# Side-chain requirements of a minibinder against a Planktothrix ferredoxin domain

A binder at this site has to cover nonpolar side chains, pair with exposed loop backbone and accommodate neighboring charges of both signs. The site belongs to a 2Fe-2S ferredoxin-type domain-containing protein from Planktothrix. All structures and binding effects described here are computed, not measured in a laboratory.

Target sequence: MGNIRFVSENQEIIAADGANLRIKALENQIDLYTFTGKMMNCGGYGQCGTCIVEIVEGIDNLPPRTEAEARILKKKPDSYRLACQTIVNGPISVQTKPQKRK

Starting minibinder, 85 residues: GPSHPLSDREAFRAMLAFKRELMRIRRQYARQGGRPSPALRRRFENHKRRFRRVAKFVVSEEMLEYVEIMKNFIDSQEDLFRKNQ

Computed backbone of the complex, before any changes:
């Protein structure tokens, strides 16, 4: 059990270990996607790269990047993850839509 | 195919159409148990060829974001086709 804190949205949610970050974000009405991402996302299959987030705290509570993440995020800092590929096993703080800030 | 730069409306419609076709290819890949038929492989090759032809005519920065997302889709599907041959 651990809090997932969405920094820009100023929201915290509680998730059991093993929770999928994309699913938890969407279930809690977090505005995870840019407009382009809303139009073009793959539905959480790890194929498109539109569910990108930055883990600002608690990255050690996540498993390593998946193969899909390694391919898509190869030029991004290790703190960048695809929400659909991110299994949460403890407290984290998440910045949604980091591509809009950079 | 196109012979001049696409407007944003044309590029947007084209990219959504390419996404829809790729998602259909992915669903068919799954229905075939991850062992794609020759017909599905041809469908994917045709999709890639058509995408590459159209993408050359996408010029606006906003629409190039859609092209990049489509490249990620195509690369991901290509990897799946390669792994299960």
């Amino acid at each position: 059990m651990g809090n997932i804190r969405f920094v820009s949205e100023n929201q915290e949610i509680i998730a059991a270990d093993g929770a999928n970050l994309r699913i938890k974000a969407l279930e809690n009405q977090i505005d995870l996607y840019t407009f382009t991402g809303k139009m073009m996302n793959c539905g959480g299959y790890g194929q498109c790269g539109t569910c990108i987030v930055e883990i600002v705290e608690g990255i050690d509570n996540l498993p390593p990047r998946t193969e899909a993440e390694a391919r898509i995020l190869k030029k991004k800092p290790d703190s960048y993850r695809l929400a659909c590929q991110t299994i949460v096993n403890g407290p984290i703080s998440v910045q949604t839509k980091p591509q809009k800030r950079k | 195919g196109p012979s001049h730069p696409l407007s944003d409306r044309e590029a947007f419609r084209a990219m959504l159409a390419f996404k829809r076709e790729l998602m259909r290819i992915r669903r068919q890949y799954a229905r075939q148990g991850g062992r794609p038929s020759p017909a599905l492989r041809r469908r994917f090759e045709n999709h890639k060829r058509r995408f590459r032809r159209v993408a050359k005519f996408v010029v606006s920065e906003e629409m190039l974001e859609y092209v990049e997302i489509m490249k990620n889709f195509i690369d991901s599907q290509e990897d799946l086709f390669r792994k299960n041959q």

Target residues are always labelled as such, and all others belong to the binder. Binder helices 1 and 3 meet a helical patch at target T36, M39 and M40, a loop running from target N41 to T50, and a charged edge at target E67 and R71. Each variant is built on the incumbent, the best design so far, and compared with it.

## The cysteine-rich loop and the charged edge

F73K replaces a helix 3 ring that lies against target C42, Q47 and C48. Compared with the incumbent, the variant shows a large loss of predicted affinity. K73 keeps the backbone hydrogen bond with target Q47 and adds a bond to the backbone of target M40, but packs only against target C48. K19, R26 and S76 also lose interactions. A flexible, charged chain probably cannot cover this loop as the ring does.

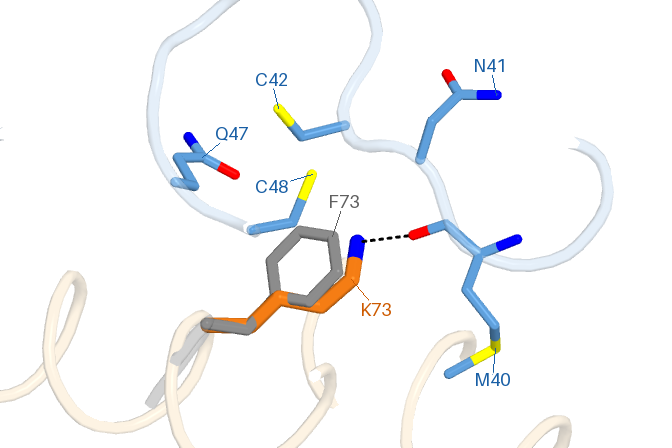
F73K beside target M40, C42, Q47 and C48, with the old side chain gray, the new one orange and target residues blue. Dashes in these pictures mark polar contacts in a single prediction; some don't hold up in repeat predictions, and the text doesn't count them.

R26M removes the charge from a helix 1 residue resting on target Y45. The mutation weakens the modelled association. Methionine still packs against the same tyrosine, so the contacts do not explain the loss.

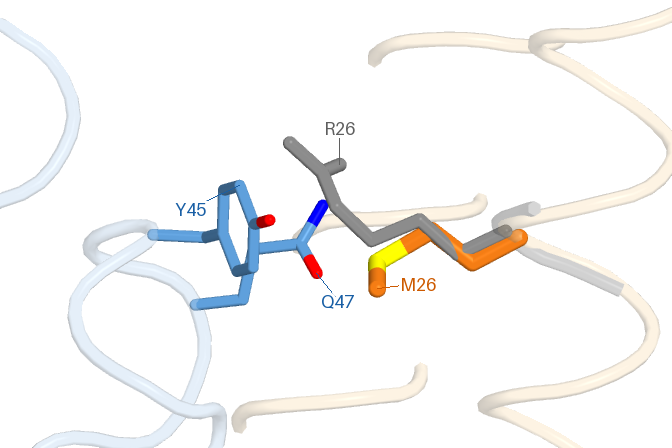
R26M with target Y45 and Q47.

D79N neutralizes a helix 3 aspartate that forms a salt bridge with target R71. The variant is predicted to be affinity-enhancing and becomes the incumbent. N79 only grazes target E67 and R71 in this model. Relief of repulsion from target E67 may outweigh the lost salt bridge.

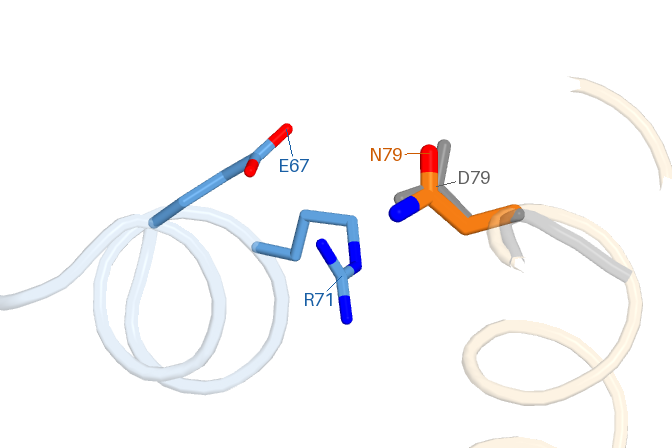
D79N with target E67 and R71.

## The rim and outlying positions

E78D shortens a helix 3 acid that has no persistent target contact. It is a neutral change for predicted binding and is not kept. D78 also stays clear of the target, and it preserves the charge.

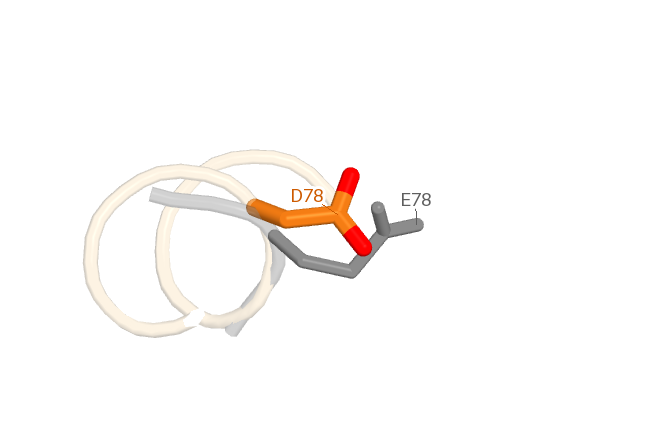
E78D, with no target residue near enough to draw.

A30D puts an acid at a helix 1 position that makes no stable contact with the target. Computed affinity stands above that of the incumbent, and the mutation is carried forward. D30 brushes target Y45, and M23 now packs against that ring. The benefit may therefore be indirect, through better seating of helix 1.

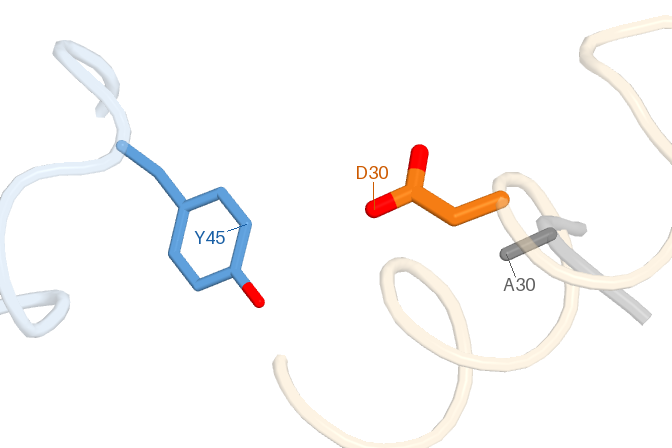
A30D with target Y45.

H47Y enlarges a helix 2 residue that does not engage the target. The binder carrying it shows a loss of predicted affinity. The tyrosine makes no lasting contact either, but M23 leaves target C42 and Y45, and N72 loses its hydrogen bond to the backbone of target C48. This suggests that helix 2 influences how the contacting helices sit.

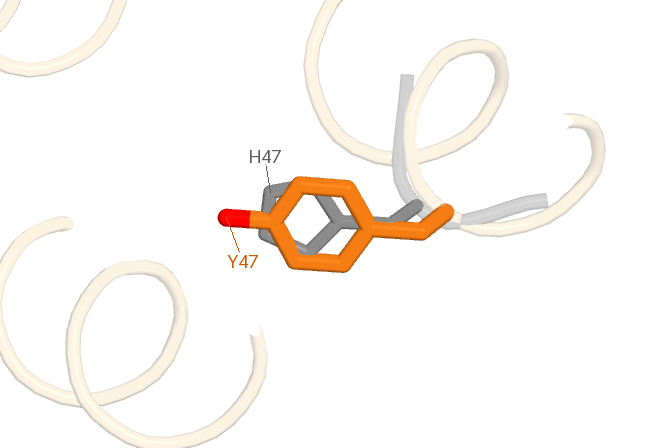
H47Y, with no target residue within drawing range.

L22Q makes a helix 1 leucine polar at a position without sustained target contact. It strengthens the modelled association and joins D79N and A30D in the incumbent. Q22 lightly touches target Q47, while R26 loses a hydrogen bond to that residue. An amide may suit this polar neighborhood better, although the contacts offer no clear explanation.

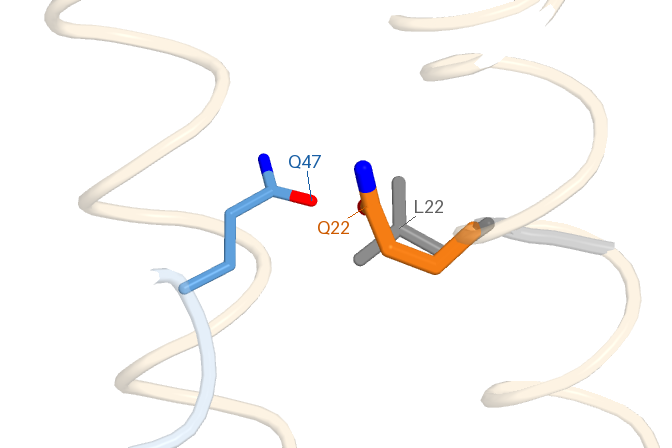
L22Q with target Q47.

## The methionine patch and adjoining loop

F12Y adds a hydroxyl to a helix 1 ring packed against target M39. The variant is predicted to be affinity-preserving and is not adopted. Y12 keeps the contact, which presumably depends on the ring both residues share.

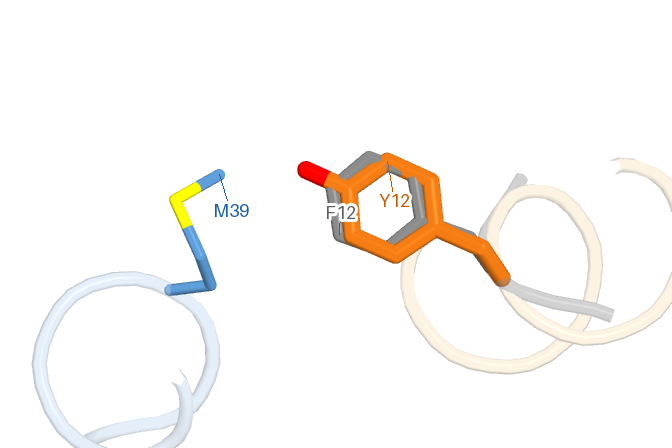
F12Y with target M39.

I69V trims a helix 3 side chain that contacts target M40 and T50. The change is neutral for computed binding, and isoleucine stays. Valine reaches both partners, which appears sufficient even though E65 loses contact with target T36.

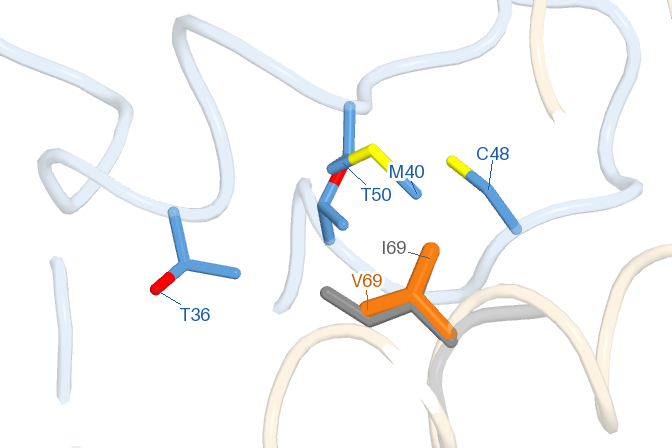
I69V with target T36, M40, C48 and T50.

S76D replaces a helix 3 serine that rests against target Q47 and hydrogen-bonds to its backbone. Predicted affinity stands level with that of the incumbent, which is retained. D76 still packs against and hydrogen-bonds to target Q47, and adds a salt bridge with target R71. The cost of stripping water from the carboxylate may cancel that gain.

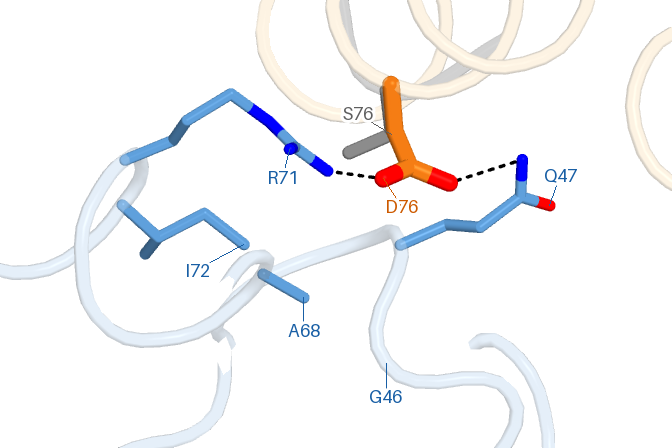
S76D with target G46, Q47, A68, R71 and I72.

M15Q places an amide on helix 1 where methionine just reaches target M40. The variant shows essentially no change in expected affinity and is set aside. Q15 makes a similarly marginal contact, while K83 gains packing against target E67. Position 15 seems to contribute little with either residue.

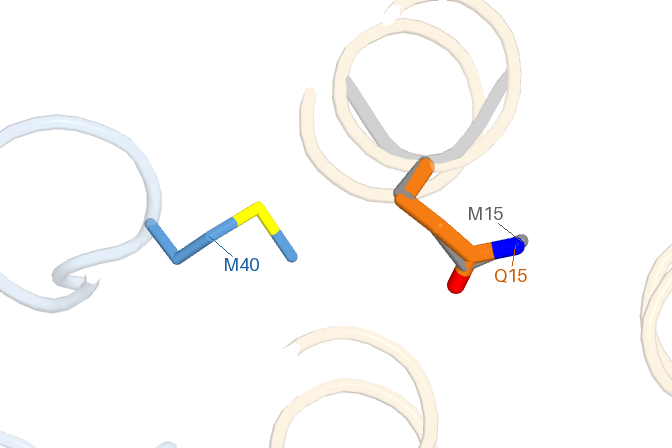
M15Q with target M40.

M23N puts a short, polar residue in place of the helix 1 methionine spanning target C42 and Y45. Relative to the incumbent, it weakens the predicted association. N23 holds neither contact. The lost nonpolar coverage probably outweighs a regained hydrogen bond from R26 to target Q47 and new packing of N72 against target I72.

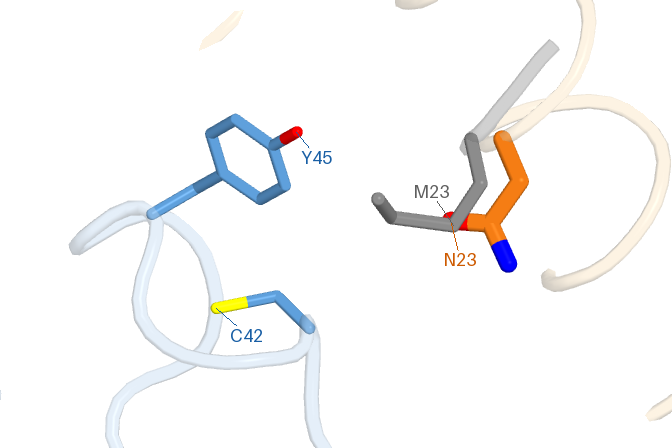
M23N with target C42 and Y45.

Y66A removes a helix 3 ring that covers target T36 and M40. The variant is predicted to be strongly affinity-lowering. Alanine retains contact only with target M40. Hydrogen bonds appear from R26 to target Q47 and from E65 to target T34, but apparently cannot replace the broad aromatic surface.

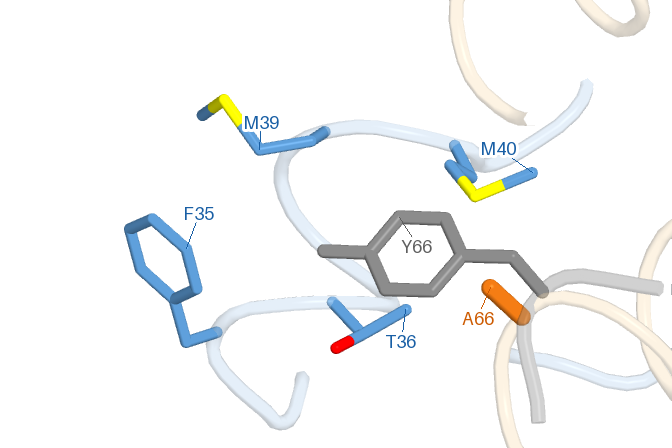
Y66A with target F35, T36, M39 and M40.

Y66T exchanges the same ring over target T36 and M40 for a small, branched side chain. It is a setback for modelled binding. Threonine only skims both residues, and R26 again bonds to target Q47. Both substitutions point to a need for bulk here, though the contacts do not show why threonine costs less than alanine.

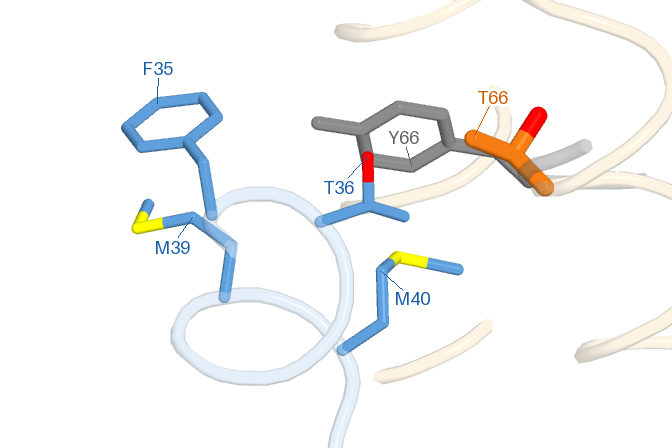
Y66T with target F35, T36, M39 and M40.

## The loop's tyrosine and glutamine

R26I introduces a branched hydrocarbon where the incumbent's arginine now lies against target Y45 and Q47. Computed affinity stands level with that of the incumbent, so arginine remains. I26 keeps both contacts, and Q22 gains a hydrogen bond to target Q47. The positive charge seems dispensable in this background.

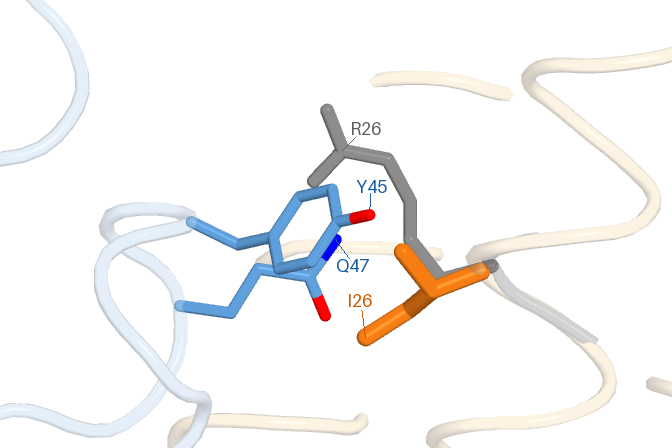
R26I with target Y45 and Q47.

R26N instead offers target Y45 and Q47 a short amide in place of arginine. This binder shows a loss of predicted affinity. N26 makes only glancing contact with either residue, and Q77 loses its hydrogen bond to target Q47. Asparagine likely has too little nonpolar surface to pack here.

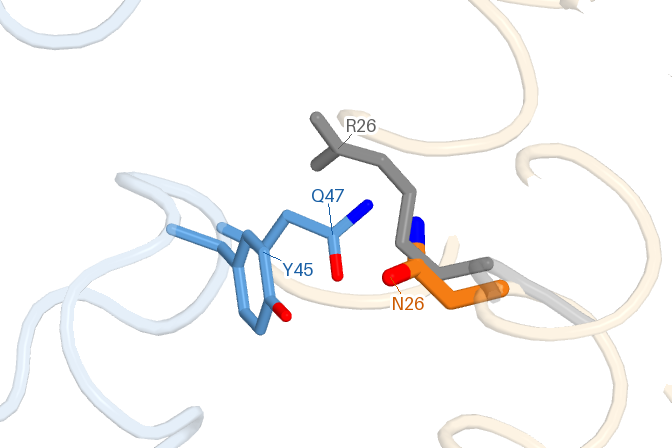
R26N with target Y45 and Q47.

R26V substitutes a small hydrocarbon for the arginine on target Y45 and Q47. It leaves the modelled association about the same and is not kept. Valine packs against target Y45, while Q22 again bonds to target Q47, which may compensate for the shorter reach. R26M was tested before the incumbent acquired Q22, D30 and N79, so its loss may reflect either that background or side-chain shape.

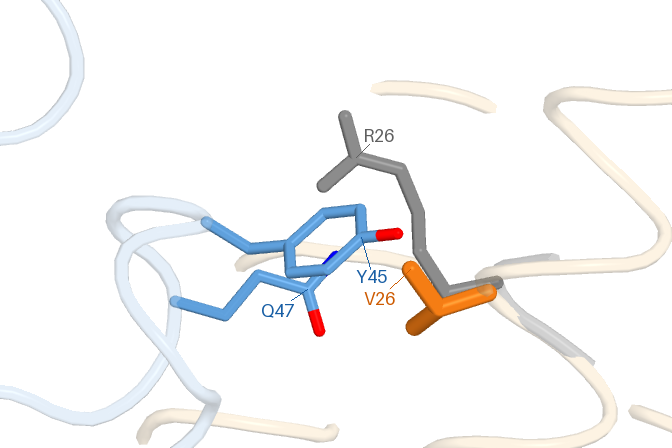
R26V with target Y45 and Q47.

## The whole interface

The best design carries L22Q+A30D+D79N and is predicted to bind far better than the starting design.

Final sequence: GPSHPLSDREAFRAMLAFKREQMRIRRQYDRQGGRPSPALRRRFENHKRRFRRVAKFVVSEEMLEYVEIMKNFIDSQENLFRKNQ

Its interface is modelled with confidence. In this model N79 hydrogen-bonds to target E67 and packs against target R71, a closer fit than when it was introduced.

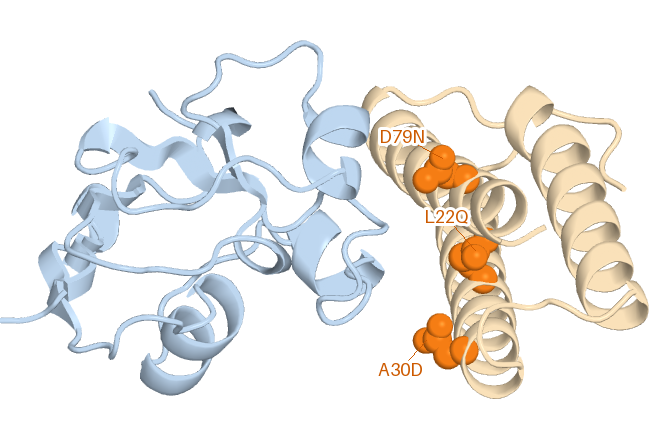
The final complex, with the target pale blue, the binder pale orange and the side chains of L22Q+A30D+D79N as orange spheres.

The predictions favor large side chains with ample nonpolar surface at the center: F73 over target C42, Q47 and C48, Y66 over target T36 and M40, and M23 across target C42 and Y45. Position 12 accepts phenylalanine or tyrosine, and position 69 isoleucine or valine. Position 26 appears to need packing against target Y45, which arginine, isoleucine and valine all supply in the final background. K19, N72 and S76 hydrogen-bond to the target backbone and K83 pairs with target E67, although of these only S76 was varied.

At the rim, the predictions favor polar residues: neutral amides at 22 and 79 and aspartate at 30. They disfavor lysine at 73, small residues at 66, asparagine at 23 or 26, and tyrosine at binder position 47, as well as methionine at 26 in the starting background. A salt bridge to target R71 brings no predicted advantage from either position tested, and added hydrogen bonds do not make up for lost central packing.